Side-chain substitutions in a minibinder for an Azospirillaceae DUF465 protein

The starting design is a helical minibinder of 94 residues that rests its third and fourth helices against the target, a DUF465 domain-containing protein from Azospirillaceae. None of these binders has been made or tested; all structures and binding effects are predictions.

Target sequence: MSDKLRHVVERFPDLEEMIKQHSADNRFFRSLCEDYGEAVEILRGWEASNSGRRSKRTAACRALIADLEQEILLELQSRIDGV

Starting design: SEEAEIERMNEEELEERREELVEEIKEEIEAFREELDEMDPDDPAVINARAHAARWDAKIERLAAAGGSNLRAIVRRLRRILELVILQADLVLD

Predicted starting complex, target first:
Amino acid sequence: MSDKLRHVVERFPDLEEMIKQHSADNRFFRSLCEDYGEAVEILRGWEASNSGRRSKRTAACRALIADLEQEILLELQSRIDGV
Amino acid sequence: SEEAEIERMNEEELEERREELVEEIKEEIEAFREELDEMDPDDPAVINARAHAARWDAKIERLAAAGGSNLRAIVRRLRRILELVILQADLVLD
């Protein structure tokens, strides 16, 4: 459980308690955090690759990560706003 | 963009898009499994890749069964899962 949140907490350390609480309360958010962690690991895999596609795939991973970060922040903001 | 398009969809269009995305993800997973079938089944990398495929199946099954007021969020999430699956499958097969 906590290992699956480590990438999100590492990215947003000031939000650790809110991330843990919301993940415990909301299965959709927990799944979103897990997907973020997977995206980070895929990025690291491509960064370590010797493939000619490395540069393009790395850029795609970073775009996906950025989108997931925005969704995470929106979910946390919704929790703050009482929804 | 597809993000902007999803924001404009009505409920019927969102239901159709959800079904399409589930099928697209399943097709990607099936293609991935077909590639793995050509490899050594005892290779730890192949075993790990099959575990990824099983996790993806379980994830989309849960999202496909979800209904109600969050349909737009579910469709958006399936779109991102499709991207994740493609990127991970390409990495494993590279």
């Amino acid at each position: 459980m906590s290992d699956k949140l480590r990438h999100v907490v590492e990215r947003f350390p000031d939000l650790e308690e809110m991330i843990k609480q919301h993940s415990a309360d909301n299965r959709f958010f927990r799944s979103l955090c897990e997907d973020y962690g997977e995206a980070v690991e895929i990025l690291r895999g491509w960064e370590a690759s010797n493939s000619g596609r490395r540069s393009k795939r790395t850029a795609a991973c970073r775009a996906l990560i950025a989108d997931l970060e925005q969704e995470i922040l929106l979910e946390l903001q919704s929790r703050i706003d009482g929804v | 963009s597809e993000e902007a398009e999803i924001e404009r969809m009505n409920e019927e269009e969102l239901e159709e898009r959800r079904e399409e995305l589930v099928e697209e993800i399943k097709e990607e997973i099936e293609a991935f499994r077909e590639e793995l079938d050509e490899m050594d089944p005892d290779d730890p990398a192949v075993i790990n890749a099959r575990a990824h495929a099983a996790r993806w199946d379980a994830k989309i099954e849960r999202l496909a069964a979800a209904g109600g007021s969050n349909l737009r969020a579910i469709v958006r999430r399936l779109r991102r899962i499709l991207e994740l699956v493609i990127l991970q499958a390409d990495l494993v097969l590279d």

Along the binder's helix 4, Arg77 meets target Phe28, Ser31, Leu32 and Asp35, and Arg80 pairs with target Glu71. Binder Leu84, Leu87 and Leu91 cover a largely nonpolar stretch that includes target Ile42, Trp46, Ala60 and Cys61, while binder Asp90 and Asp94 form salt bridges with target Arg57 and Arg53. From helix 3, Lys59 reaches target Asp35 and Leu63 touches target Phe28. Every substitution below is made in the binder, on the running best.

What happens on changing glutamate 3 to asparagine and histidine 52 to phenylalanine?

Result: The variant ranks better and becomes the running best. Neither old residue has a steady partner on the target. Now Asn3, in helix 1, hydrogen bonds to target Asp67, and Phe52, in helix 3, lies against target Glu38. Removing a negative charge near an acidic surface may help, as may the added packing, but their shares cannot be separated.

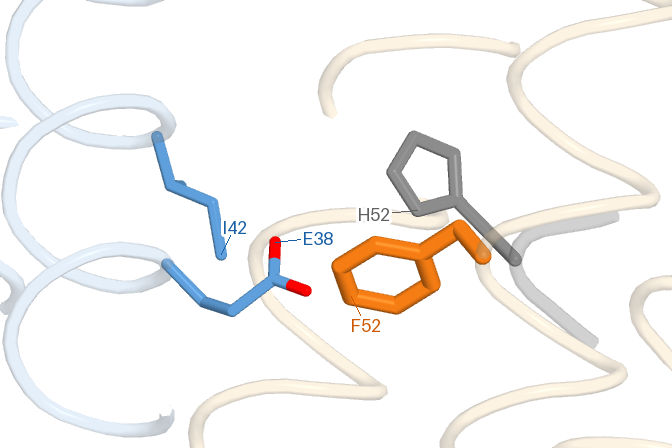
Histidine 52 (gray) to phenylalanine (orange), with target Glu38 and Ile42 in blue. In every panel, a dashed line is a polar contact in that particular model; some don't hold up in repeat predictions, and the text doesn't count them.

How does arginine 77 to histidine fare?

Result: The ranking hardly moves, and Arg77 stays. Histidine still touches target Phe28 and Leu32, gives up the hydrogen bonds to target Ser31, and holds target Asp35 by a hydrogen bond in place of a salt bridge. A full positive charge seems dispensable here.

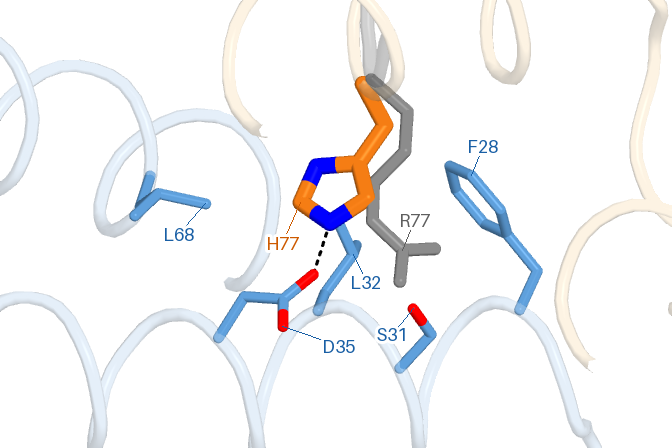
Arginine 77 to histidine, beside target Phe28, Ser31, Leu32 and Asp35.

What about lysine 59 to leucine with leucine 87 to methionine?

Result: This is a large predicted loss, and both are dropped. Leu59 cannot form lysine's salt bridges to target Glu34 and Asp35 and finds no lasting contact. Met87 keeps the backbone hydrogen bond to target Trp46 and the packing against Ala60 and Cys61, but leaves target Arg57. The cause could be the absence of any polar contact at 59, a poorer fit at 87, or both.

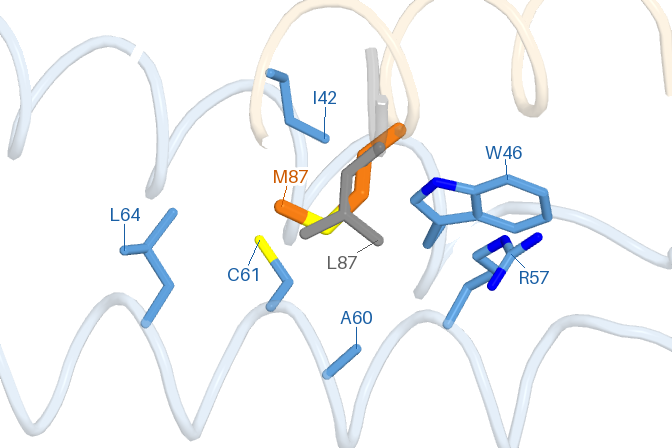
Leucine 87 to methionine, among target Trp46, Arg57, Ala60 and Cys61.

What does arginine 80 to tyrosine do?

Result: It is expected to help, and Tyr80 joins the running best. Arginine, which at this stage pairs with target Asp67, lies against target Leu64 and Leu68. Tyrosine covers those leucines, extends over target Asp67 and Glu71, and hydrogen bonds to the latter. A broad ring with a polar tip plausibly suits this nonpolar patch with its acidic rim.

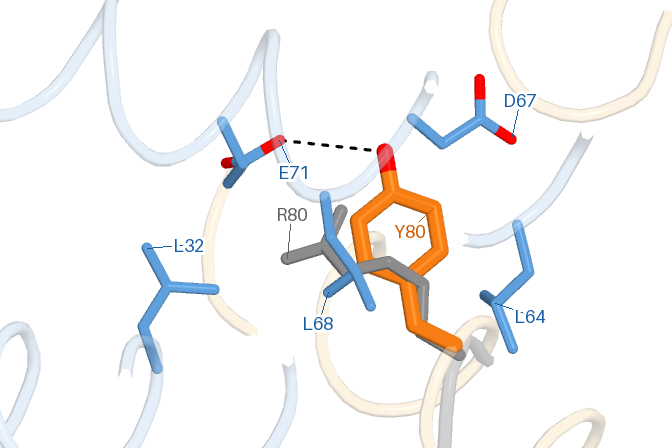
Arginine 80 to tyrosine, with target Leu64, Asp67, Leu68 and Glu71.

How do lysine 59 to glutamate and tyrosine 80 to glutamine fare together?

Result: The variant ranks about level and is set aside. Glu59 trades the salt bridges for a hydrogen bond to target Ser31. Gln80 still touches target Leu64 and Leu68 and hydrogen bonds to Glu71. Both positions keep a polar contact, which may explain why even a charge reversal is tolerated.

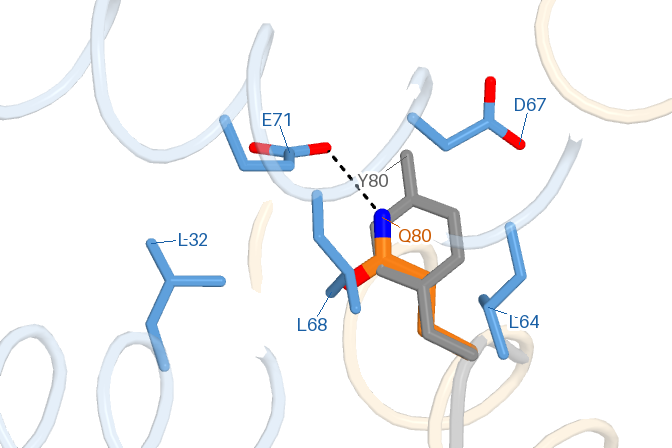
Tyrosine 80 to glutamine, with target Leu64, Asp67, Leu68 and Glu71.

What follows from leucine 63 to threonine plus arginine 77 to methionine?

Result: Little change is predicted, and neither is kept. Thr63 loses touch with target Phe28. Met77 gives up arginine's polar contacts but still rests against target Phe28 and Leu32, suggesting that covering this nonpolar spot is much of the job at 77.

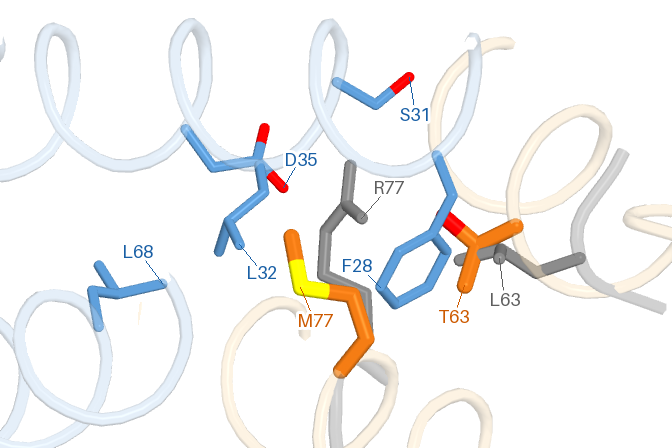
Arginine 77 to methionine and leucine 63 to threonine, near target Phe28, Leu32 and Asp35.

What about isoleucine 81 to asparagine with aspartate 90 to methionine?

Result: The pair is roughly neutral and is not carried forward. Asn81 turns a glancing contact with target Asp35 into a hydrogen bond. Met90 loses salt bridges to target Arg53 and Arg57 but lies along target Trp46 and Arg57. The effects may cancel, or each may be small.

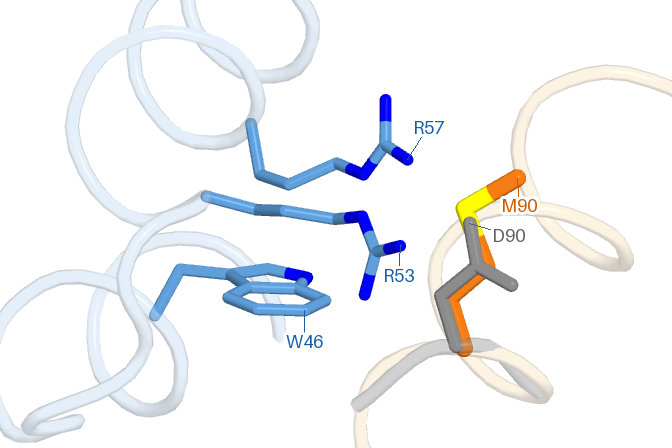
Aspartate 90 to methionine, with target Trp46, Arg53 and Arg57.

What comes of arginine 76 to asparagine and arginine 77 to tyrosine?

Result: The variant ranks far worse and is discarded. Asn76 loses arginine's packing and salt bridge with target Glu71, and binder Tyr80 loses its hydrogen bond to that same residue. Tyr77 still meets target Phe28, Ser31, Leu32 and Asp35. Since position 77 accepts other side chains, losing Arg76 is the likelier cause, though tyrosine's bulk may contribute.

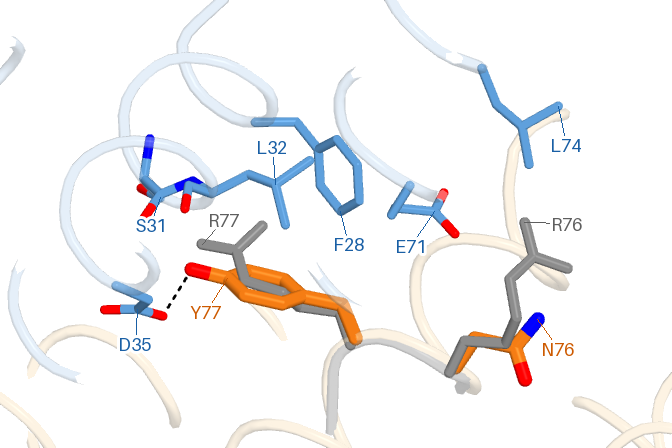
Arginine 76 to asparagine and arginine 77 to tyrosine, with target Phe28, Asp35 and Glu71.

How does glutamine 88 to leucine compare?

Result: It ranks about the same, so Gln88 remains. Either side chain leans on target Ile42, and the more hydrophobic one finds no additional partner.

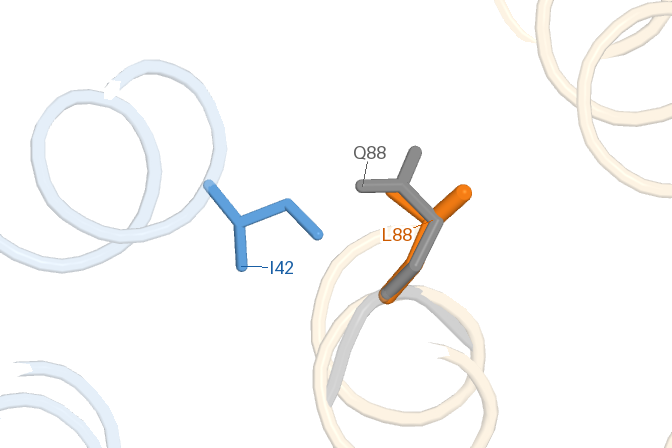
Glutamine 88 to leucine, next to target Ile42.

What is the effect of tryptophan 56 to methionine?

Result: A predicted gain makes this the running best. The helix 3 tryptophan has no consistent target contact at this stage, whereas methionine settles against target Glu38. Binder Lys59 also gains hydrogen bonds to target Ser31, and binder Leu84 reaches target Glu38. The slimmer, flexible side chain may let its neighbours fit more closely.

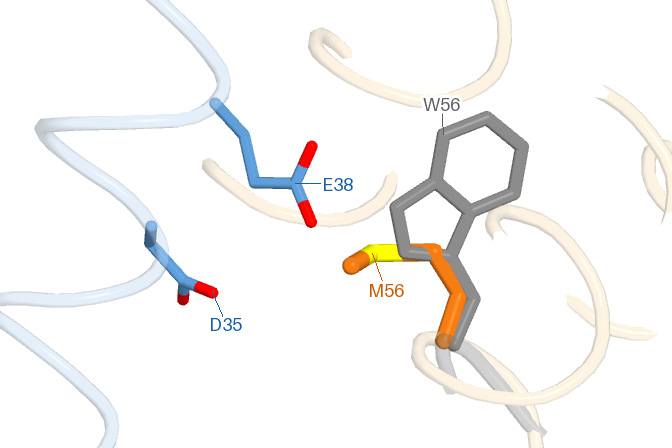
Tryptophan 56 to methionine, with target Asp35 and Glu38.

What about phenylalanine 52 to alanine with lysine 59 to glutamate?

Result: No clear difference emerges, and the running best stands. Ala52 only grazes target Glu38. Glu59 hydrogen bonds to target Ser31 but loses the salt bridges and sits near the like charge of target Asp35. New packing of binder Leu84 and Leu91 against target Ile42 may compensate.

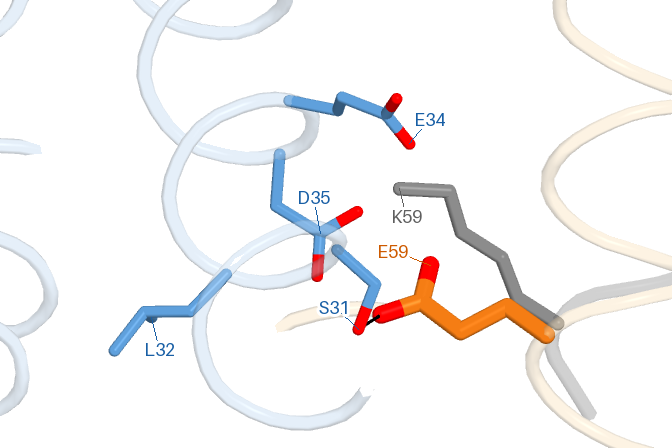
Lysine 59 to glutamate, with target Ser31, Glu34 and Asp35.

What does aspartate 90 to glutamine do?

Result: It is expected neither to help nor to hurt, and Asp90 stays. Glutamine remains against target Trp46 and replaces the salt bridge to target Arg57 with packing and a hydrogen bond, apparently an even trade.

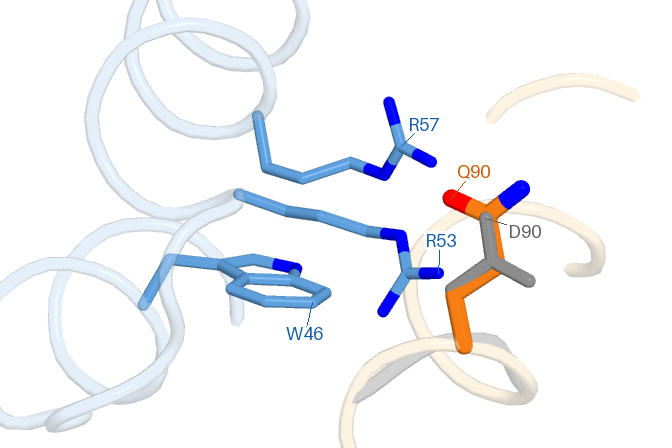
Aspartate 90 to glutamine, with target Trp46, Arg53 and Arg57.

How does asparagine 3 to arginine fare?

Result: The ranking holds steady, and Asn3 is retained. Asparagine by now only brushes target Asp67, while arginine forms a salt bridge with it. Such a pair may gain little over interacting with water.

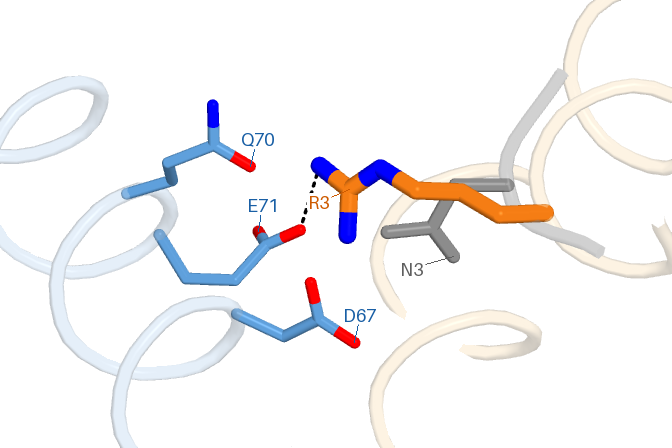
Asparagine 3 to arginine, near target Asp67, Gln70 and Glu71.

What follows from asparagine 70 to aspartate and glutamate 83 to glutamine?

Result: They make no appreciable difference and are left out. Position 70, in a binder loop, loses a faint contact with target Glu75. Gln83 touches target Leu64 as glutamate does, a contact that presumably needs no charge.

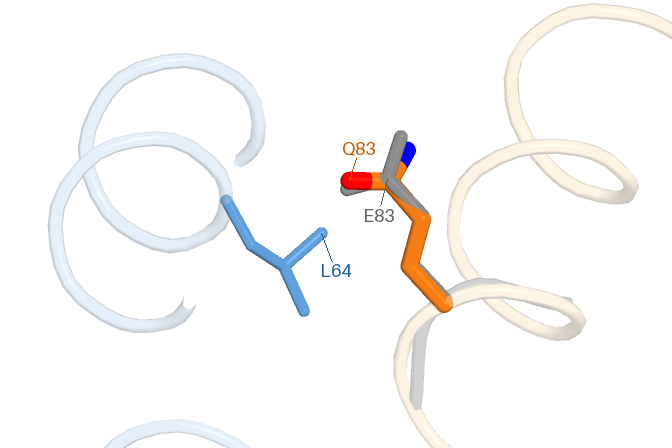
Glutamate 83 to glutamine, beside target Leu64.

What is the effect of lysine 59 to glutamine?

Result: The variant roughly ties with the running best, which keeps Lys59. The salt bridges to target Glu34 and Asp35 go, but glutamine hydrogen bonds to target Ser31 and Asp35. A neutral polar group appears sufficient.

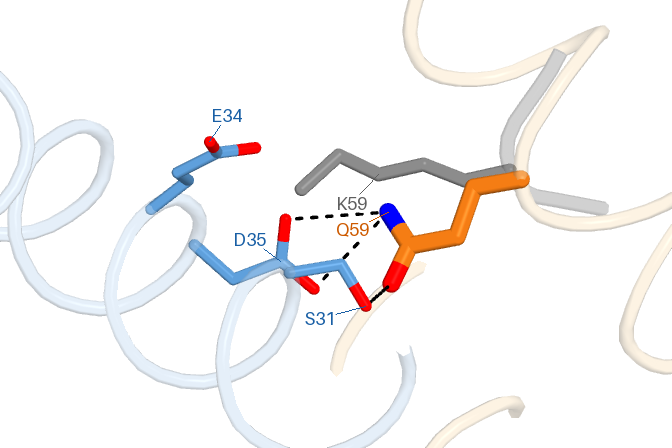
Lysine 59 to glutamine, with target Ser31, Glu34 and Asp35.

What comes of isoleucine 81 to alanine with leucine 91 to aspartate?

Result: The pair is expected to hurt and is rejected. Ala81 loses a marginal contact with target Asp35. Asp91 touches and hydrogen bonds to target Trp46 but no longer covers target Gly45. Placing a charge on this nonpolar surface is probably costly, though the smaller residue at 81 could also loosen the binder's own packing.

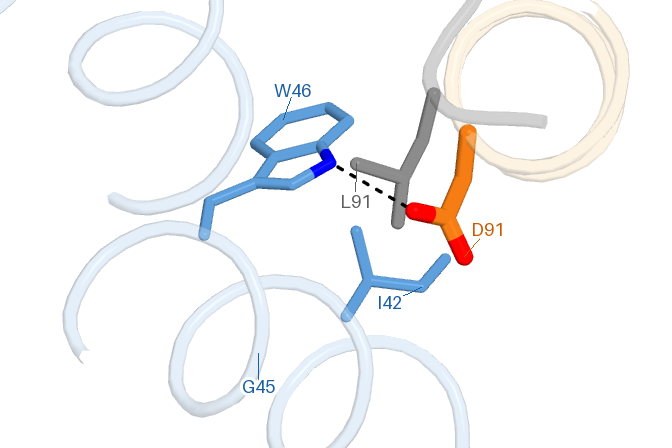
Leucine 91 to aspartate, with target Ile42, Gly45 and Trp46.

How does isoleucine 81 to valine compare?

Result: The prediction is essentially unchanged, and Ile81 stays. Both branched side chains merely skim target Asp35, so the interface has little to lose from the missing carbon.

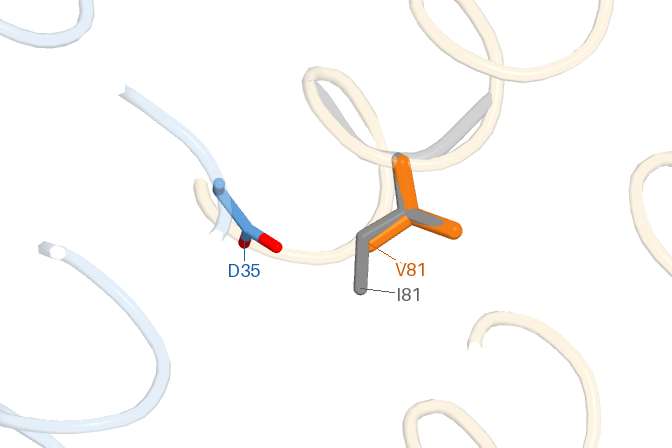
Isoleucine 81 to valine, near target Asp35.

What does lysine 59 to asparagine do?

Result: It comes out about even and is not adopted. The shorter side chain gives up the salt bridges and the bonds to target Ser31, yet hydrogen bonds to target Asp35. This fits a position where polarity matters more than charge.

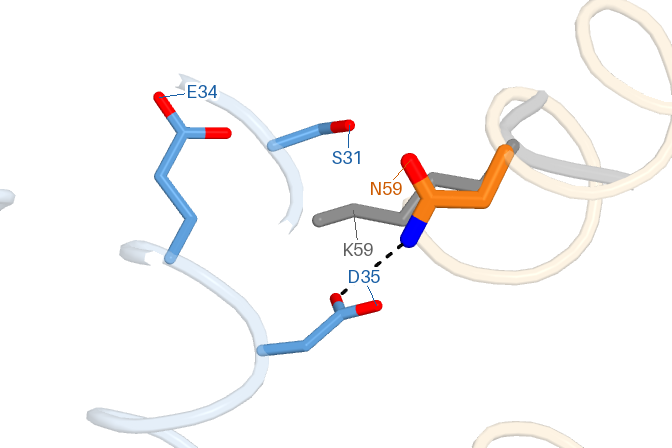
Lysine 59 to asparagine, with target Ser31, Glu34 and Asp35.

What about arginine 77 to phenylalanine?

Result: Neither gain nor loss is predicted, and Arg77 remains. Phenylalanine touches target Leu32 and Glu71, giving up the contacts with target Phe28, Ser31 and Asp35. The contacts do not readily explain why this costs so little, although every residue tried here keeps touching target Leu32.

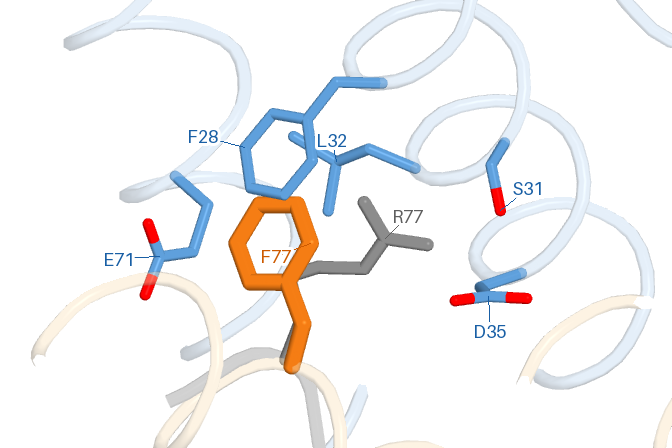
Arginine 77 to phenylalanine, with target Phe28, Leu32, Asp35 and Glu71.

The best design overall carries glutamate 3 to asparagine, histidine 52 to phenylalanine, tryptophan 56 to methionine and arginine 80 to tyrosine. It ranks far better than the start, and its interface is predicted with confidence.

Final design: SENAEIERMNEEELEERREELVEEIKEEIEAFREELDEMDPDDPAVINARAFAARMDAKIERLAAAGGSNLRAIVRRLRYILELVILQADLVLD

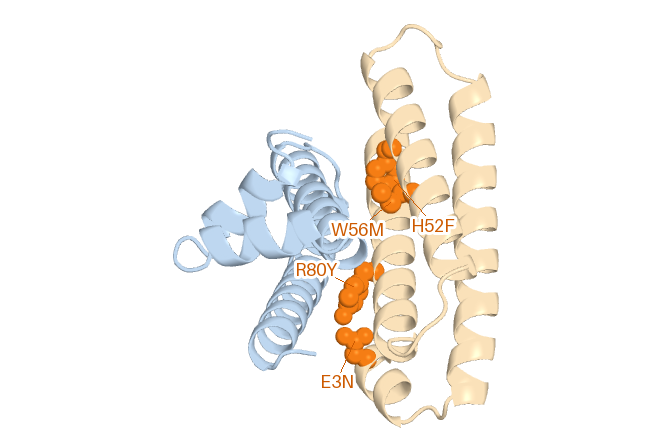
The final complex, with the target pale blue, the binder pale orange and side chains that differ from the start as orange spheres.

What does this target want from a binder?

The predictions favor a helix that covers the target's nonpolar patches and offers polar groups at their charged edges. On helix 4, that means tyrosine at 80, spanning target Leu64, Leu68 and Glu71, and leucines at 84, 87 and 91 over the surface around target Ala39, Trp46 and Ala60. On helix 3, flexible methionine is favored over tryptophan at 56, beside target Glu38. Binder Phe52 lies there too, but its own contribution is uncertain.

Around this core, binder Arg76 and Arg79 pair with target Glu71 and Asp67, and binder Asp90 and Asp94 with target Arg57 and Arg53. Not every charge is needed: position 59 accepts several polar side chains, while 77 and 90 accept uncharged ones that stay in contact. The changes to avoid appear to be shortening Arg76, putting a charge at 91 and leaving 59 without a polar group. Each of those predicted losses comes from a paired substitution, so tyrosine at 77, alanine at 81 and methionine at 87 also remain suspect.